Swapping side chains on a minibinder for a Caenorhabditis nuclear receptor

This site posed a problem of mixed chemistry: a binder had to cover aromatic and aliphatic side chains on a mostly helical surface while accommodating the charged and polar groups among them. The target was a Caenorhabditis nuclear receptor domain-containing protein, possibly just one domain of it, and the binder had 92 residues. All structures and binding effects here were computed, and none was tested by experiment.

Target sequence: MMMLCNVEPPICRVCGDRASGRHYGVLSCDGCRGFFKRSIRRNLRYTCKEAKRCVIDVVRRNQCQSCRFQKCLAVSMNRHAVQHERLETPPRPTAPAIRTKKVKKIKLPETIDQSLLDPVTCLSTVIQWWSSLPPANTFPASDRRIIFSNCWHSLFLFHIICQSGSSLINDCTNEKLRSIHKSIKALNLNVVEQWAITVILIYRSEDGRLESKPEILATQIGAMQLLAENHAARIFQSGSNRSAQLLLVPLSIIQIPESEIRETFFKDQQDLDVICRMAVH

Starting binder: MSRKEIARELIDEAADLYERKKEEFAEKSEKSGGPALPVLGHLAIKFYPAFIGDKEEQKEFMKKYARQVREDFKDDPELVEFADKMLELLER

Backbone model:
Amino acid sequence: MMMLCNVEPPICRVCGDRASGRHYGVLSCDGCRGFFKRSIRRNLRYTCKEAKRCVIDVVRRNQCQSCRFQKCLAVSMNRHAVQHERLETPPRPTAPAIRTKKVKKIKLPETIDQSLLDPVTCLSTVIQWWSSLPPANTFPASDRRIIFSNCWHSLFLFHIICQSGSSLINDCTNEKLRSIHKSIKALNLNVVEQWAITVILIYRSEDGRLESKPEILATQIGAMQLLAENHAARIFQSGSNRSAQLLLVPLSIIQIPESEIRETFFKDQQDLDVICRMAVH
Amino acid sequence: MSRKEIARELIDEAADLYERKKEEFAEKSEKSGGPALPVLGHLAIKFYPAFIGDKEEQKEFMKKYARQVREDFKDDPELVEFADKMLELLER
Repeated sequence: MMMLCNVEPPICRVCGDRASGRHYGVLSCDGCRGFFKRSIRRNLRYTCKEAKRCVIDVVRRNQCQSCRFQKCLAVSMNRHAVQHERLETPPRPTAPAIRTKKVKKIKLPETIDQSLLDPVTCLSTVIQWWSSLPPANTFPASDRRIIFSNCWHSLFLFHIICQSGSSLINDCTNEKLRSIHKSIKALNLNVVEQWAITVILIYRSEDGRLESKPEILATQIGAMQLLAENHAARIFQSGSNRSAQLLLVPLSIIQIPESEIRETFFKDQQDLDVICRMAVH
Repeated sequence: MSRKEIARELIDEAADLYERKKEEFAEKSEKSGGPALPVLGHLAIKFYPAFIGDKEEQKEFMKKYARQVREDFKDDPELVEFADKMLELLER
């Protein structure tokens, strides 16, 4: 880290404006610094109204918040540095999201929200969720990095399966993923079941590099016990078979390797490893 | 009532809070970015063994988290009440 002497011109890596300094690990202008800070602290979600390839330069950077945020992530702006600025009192955000709700001048085509159809946006949601968890107070940072590197593709898959109205899997050519999607949708998972399955997908203890294996395993077993005890079936009519069906869900997802998720949804994404590393850092 | 039964009810209450408040939290995520309910559900499940077992380290972490949630959301009576229920269970 200290060996990387940067003598670059002071150009914002996001939009090309004059950089005011290095913010969140990246040379950036005050505009992109503020935009990234607000986006992280307020957990803001943006929708691209075009083809998700909008040009981000000084003139056009405010025209697509979705592509601007994706560019911030692509150039490795560090969300953890935003959260470590907790003593800084943010100004009350002027509500660009409120302004976007006042859609008086543009009649949008009636299409499905493109952010729900875009694999990178779905992955960004998973990464934002992961980053919003408190720092691992019971696990070292090295274990948290290993855990996420081993589970992100499973989390991504489960997230898009559970989305209402998502067509990413329905439109893909991978018949195995479509079959898994159909089977899981038929279970009509409630929110507790979704949370428990998510914990099972995350807390896998088989990686030999992990220092906290017994604690990780105990966490996973606890979620399995909750599912096995029919706890999540109180709202719906269910027989004794539901517990068994629920416990098979994480197995069907875990068996899908990262390479298959990359080939199916991220074949053309050149900066995927950079995006995933930002969630860990 | 057993600690296990109380813990299950607490998880169900977290789910009820999530279902009733999820539109409000989705809107706040666009404007304010509250950390509470998806994170709260994950932590409730993650620490379910602490509610039913004797791992003091997990209990102490969860108490500290519940106190932080209580302070961060002191203007929402339902979240304050939920945090107080978490603390009460962990102290048993």

At the start, binder helix 1 lay against target V191, V192, W195 and L226, with salt bridges from binder K4 and D12 to target E229 and R234. On helix 2, binder H42 hydrogen-bonded to target Y203, and binder I45 packed against target W195, A196, V199, A223 and L226. Helix 3 touched the target loop at P134 and N137.

Each variant was built on the best design so far, called the reference, and compared with it. Every swap is in the binder. The modelled pose shifted each time, so contacts also changed far from the swaps.

1. E30W, K46M and F61R together were predicted to strengthen binding. On helix 2, K46 had packed against target F139, Y203 and T219, and methionine kept the latter two contacts, plausibly sparing the cost of partly burying a charge. Position 61 on helix 3 moved from target N137 to T138, while loop position 30 had no steady contact either way. Binder Y48 also gained a hydrogen bond to target E229. No single swap could be credited, and all three entered the reference.

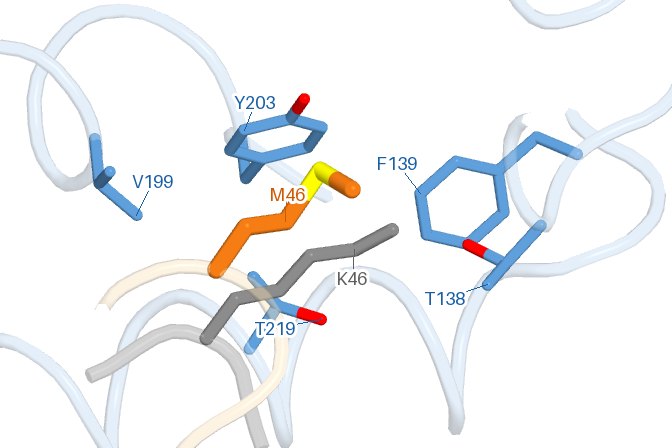
K46M with target T138, F139, V199, Y203 and T219, showing the old side chain in gray, the new one in orange and target residues in blue. Each close-up shows one of several predicted models, with close polar atoms joined by dashes; some don't hold up in repeat predictions, and the text doesn't count them.

2. F51Y raised predicted affinity. Neither ring at this helix 2 position touched the target steadily, and the new pose lost contacts with target L133, T138 and G222. The added hydroxyl may have acted through the binder's own structure, but the contacts did not explain the gain. Y51 was carried forward.

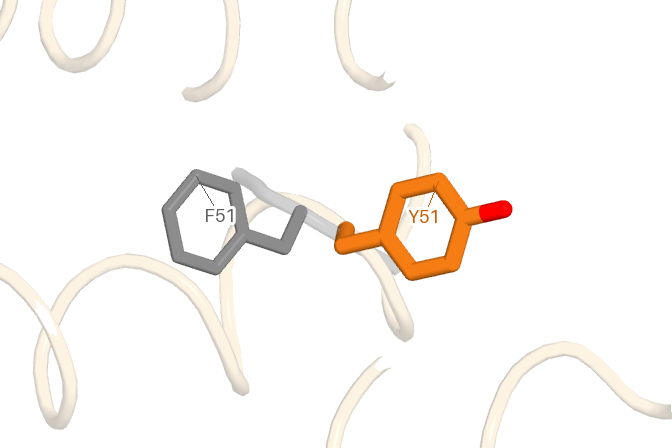
F51Y, with no target residue near enough to draw.

3. E19V left predicted binding about the same. The helix 1 glutamate had only grazed target V191, and valine made no steady contact, so the extra hydrophobicity apparently found no partner. The reference was unchanged.

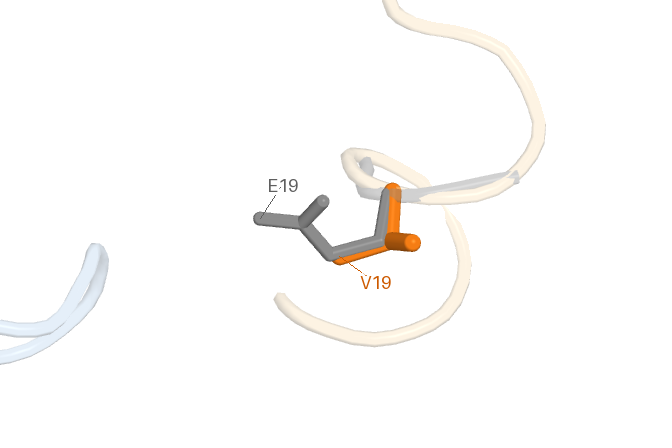
E19V, with the old binder overlaid on the new pose and no target residue in range.

4. G33A made no real difference to predicted affinity. This loop position lacked steady target contact with or without the methyl group. Binder M46, R61 and Y65 picked up contacts around target N137 and T138 to no net benefit, and glycine stayed.

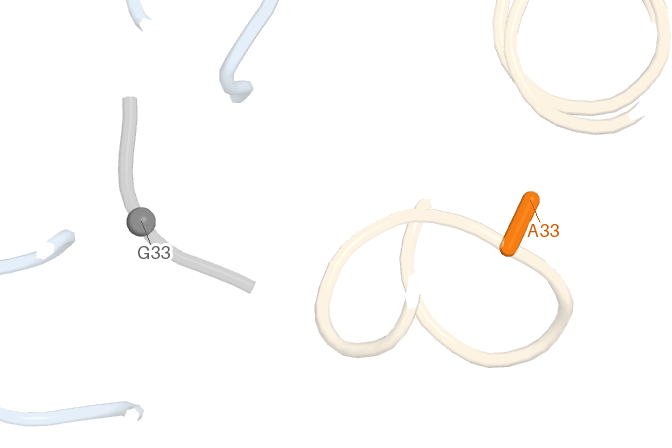
G33A, with the old binder superimposed on the new pose and no target residue close enough to show.

5. K31S was predicted to bind about as well as the reference. Neither residue engaged the target steadily from this loop, suggesting that the lysine's charge contributed little. The swap was not kept.

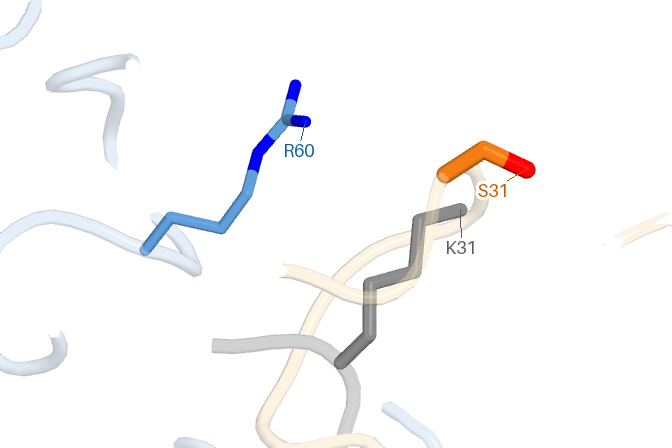
K31S and target R60, with the old binder overlaid on the new pose.

6. V39A, G41L and Y48R, all on helix 2, were predicted to weaken binding greatly. Position 39 had made only glancing contacts, and alanine made fewer. R48 formed a salt bridge to target E229 but gave up the tyrosine's packing on target L226. L41 packed against target V191 and W195, where glycine had merely brushed W195. Meanwhile, binder A14 and Y18 lost W195, and binder H42 traded its hydrogen bond to target Y203 for bonds to W195 and the P134 backbone. The leucine may have crowded out existing partners, though its effect was not isolated. All three were discarded.

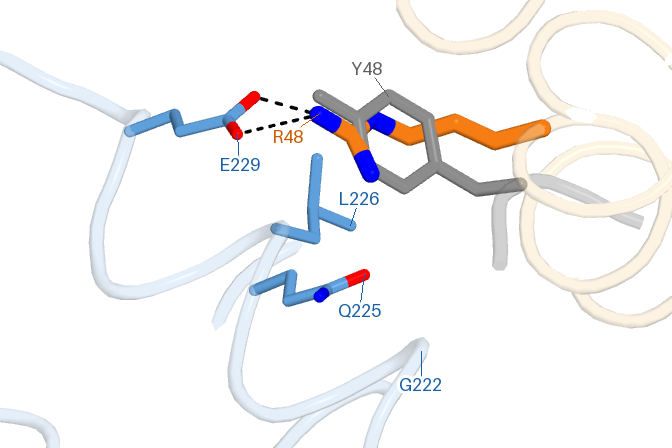
Y48R with target G222, Q225, L226 and E229.

7. With A14G, Y51F and F73M, predicted affinity was much lower. A14 on helix 1 had packed against target W195, which glycine hardly reached, and glycine also tends to destabilize helices. Y51F undid an earlier gain, while F73M on helix 3 could have disturbed internal packing, although neither position contacted the target steadily. Any of these might have contributed, and a regained salt bridge from binder D12 to target R234 did not compensate. The reference stood.

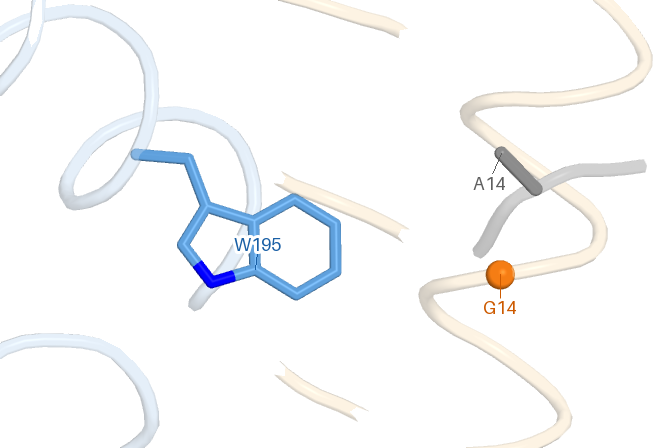
A14G beside target W195.

8. E27P, M46I and R61I left predicted affinity essentially level. P27 removed a helix 1 acid that had sat near target E8. I46 kept target Y203 and exchanged P134 for V199 and T219. R61, which in the reference formed a salt bridge with target E215, gave way to an isoleucine packing on target N137 and T138. Gains and losses may have cancelled, but neither methionine nor arginine appeared irreplaceable. None was adopted.

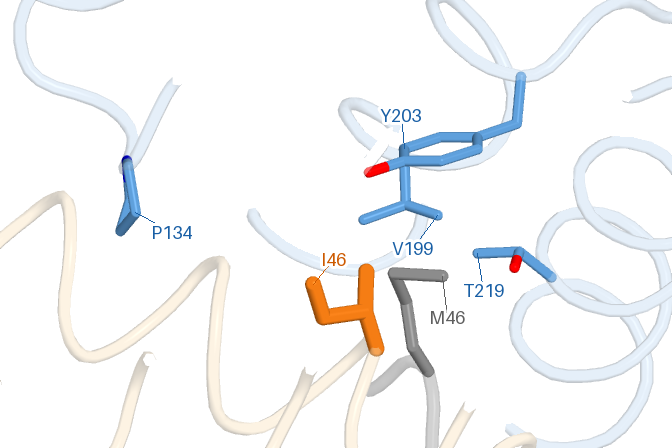
M46I with target P134, V199, Y203 and T219.

9. Q58I had little effect on predicted binding. The helix 3 glutamine had skimmed target A218 and T219, whereas isoleucine packed against target E215. A hydrocarbon beside an acidic residue probably offered little reward, and Q58 remained.

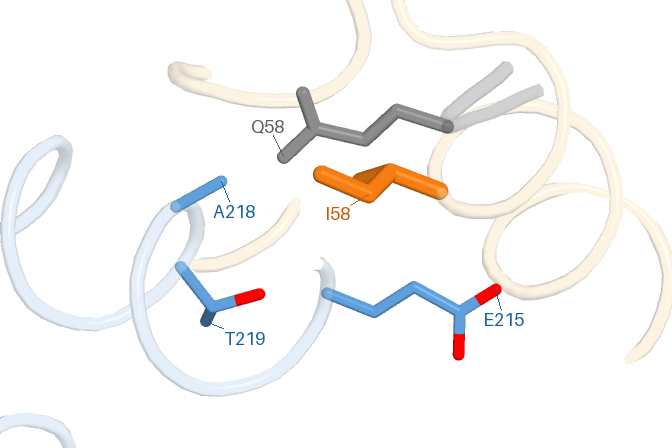
Q58I with target E215, A218 and T219.

10. The variant carrying W30S, A36F and P49W was predicted to bind worse. Loop positions 30 and 36 had no steady contacts before or after. On helix 2, P49 had packed against target G222. Tryptophan kept that contact, hydrogen-bonded to the G222 backbone and reached target Q225, but neighboring binder Y48 lost target L226. The bulky ring may have displaced more useful packing, although the loop swaps could not be excluded. The set was dropped.

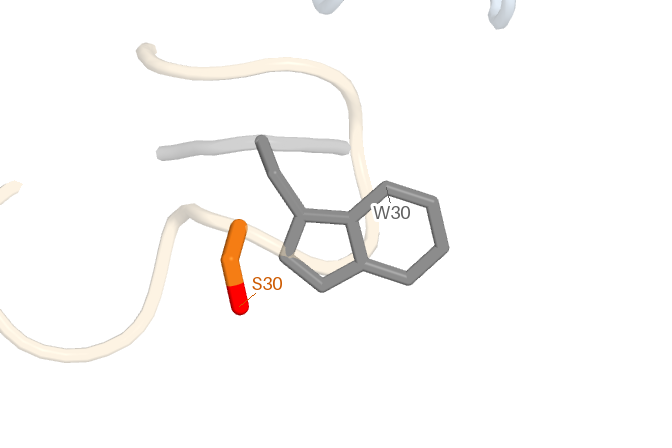
W30S, with the old binder laid over the new pose and no target residue near enough to draw.

11. E19R produced no appreciable change in predicted affinity. Like valine, arginine lost the faint contact with target V191 and found no steady partner. Acidic, basic and hydrophobic residues thus all seemed acceptable here, and glutamate was retained.

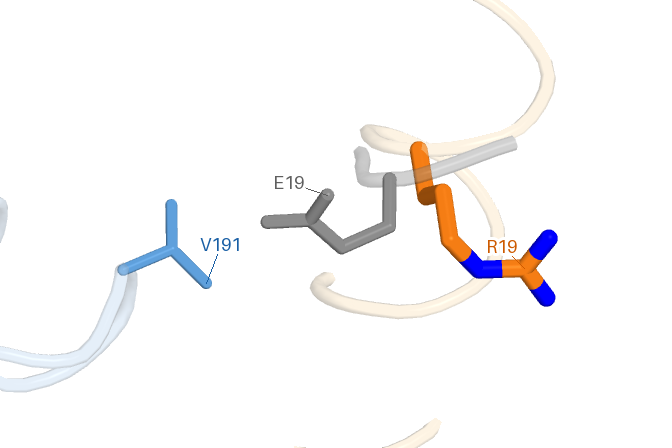
E19R near target V191.

12. R8Q, A14V and P35A were together predicted to be neutral for binding. On helix 1, Q8 hydrogen-bonded to target N230 where arginine had lacked a steady contact, and V14 packed against target W195 as alanine had. Loop position 35 had no steady partner in either form. There seemed to be room for a slightly larger side chain at 14, but the reference did not change.

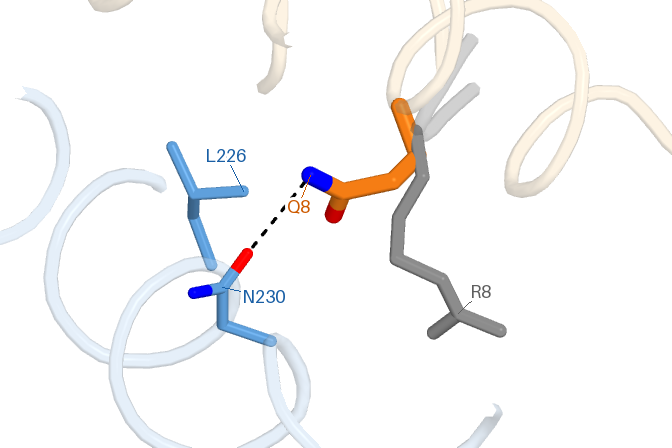
R8Q with target L226 and N230.

13. A15L was predicted to bind much like the reference. Leucine turned light helix 1 contacts into packing on target V191 and V192, but binder A14 lost target W195. One hydrophobic contact seemed to have been traded for another, and alanine stayed.

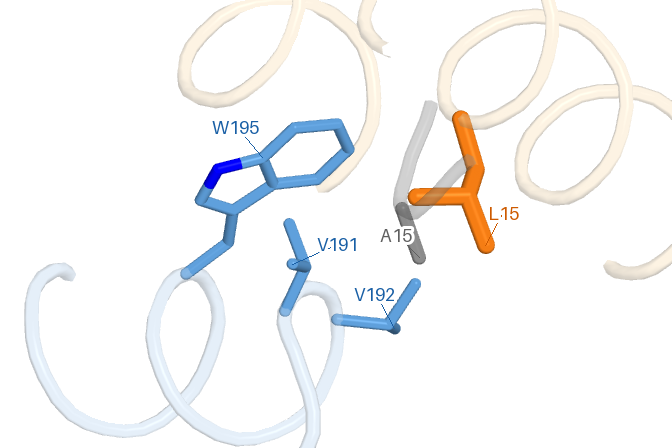
A15L with target V191, V192 and W195.

14. P49G was predicted to strengthen binding. Proline had packed against target G222, which glycine only just touched. In the new pose, binder D12 formed its salt bridge with target R234 and binder Y65 packed on target N137, although binder E57 came near the like charge of target E215. Removing the rigid ring may have let helix 2 settle more comfortably, consistent with the poorer prediction for the variant containing W49. G49 joined the reference.

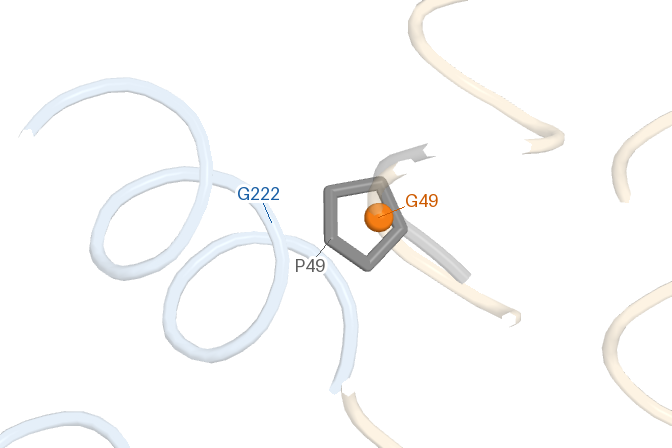
P49G and target G222, with the old binder overlaid on the new pose.

15. W30E left predicted affinity roughly where it was. The loop tryptophan had packed against target I11 in this reference, and restoring glutamate removed that contact along with the bridge from binder D12 to target R234. Neither appeared essential, which suggested that the first variant's gain owed more to its other swaps. W30 was kept.

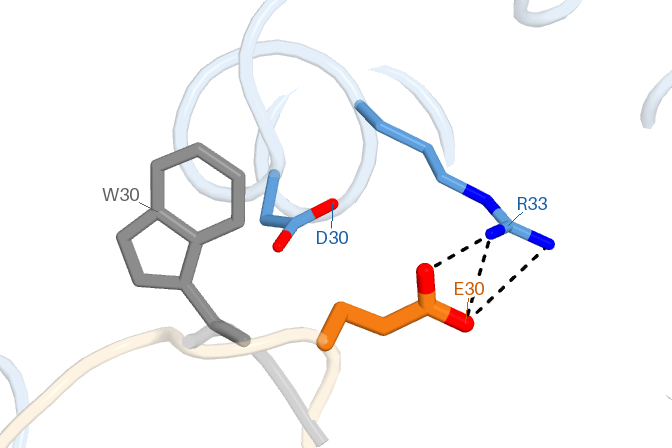
W30E with target D30 and R33, the old binder superimposed on the new pose.

The best design overall was variant 14, carrying E30W, K46M, P49G, F51Y and F61R. It was predicted to bind far better than the start, with a confidently modelled interface.

Final binder: MSRKEIARELIDEAADLYERKKEEFAEKSWKSGGPALPVLGHLAIMFYGAYIGDKEEQKERMKKYARQVREDFKDDPELVEFADKMLELLER

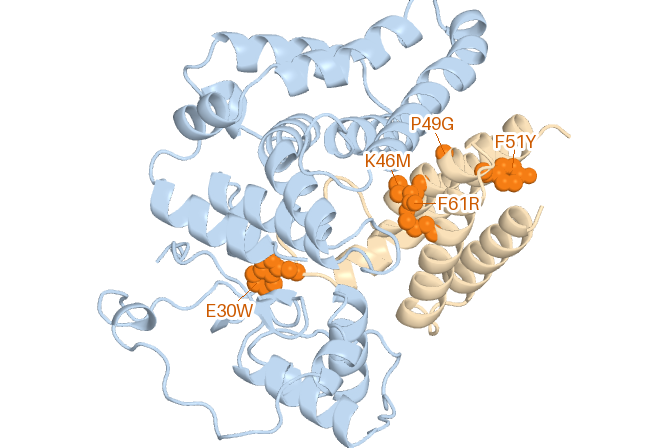
The whole final complex, with the target pale blue, the binder pale orange and side chains that differ from the start as orange spheres.

The predictions favored a hydrophobic center with polar contacts around it. Binder I11, A14, Y18 and I45 covered the target surface around V192 and W195, while H42 packed on target W129 and L133 and hydrogen-bonded to Y203. Binder Y48 offered both a ring for target L226 and a hydrogen bond for E229. At the edges, binder K4, D12 and R61 paired with target E229, R234 and E215, though the latter two bridges seemed dispensable, and Y65 rested on the target loop at P134 and N137. Several of these positions were never varied, so their importance was inferred from contacts alone.

The favored choices were an uncharged, hydrophobic side chain at binder position 46, a small aliphatic one at 14, glycine at 49 and tyrosine at 51, with only the last two shown to help as single swaps. Bulk at 41 or 49, arginine at 48 and glycine at 14 looked best avoided, although each appeared only in combination. The swaps tried at 19, 31 and 33 changed little, and new contacts brought no predicted gain when existing packing on target W195 or L226 was lost.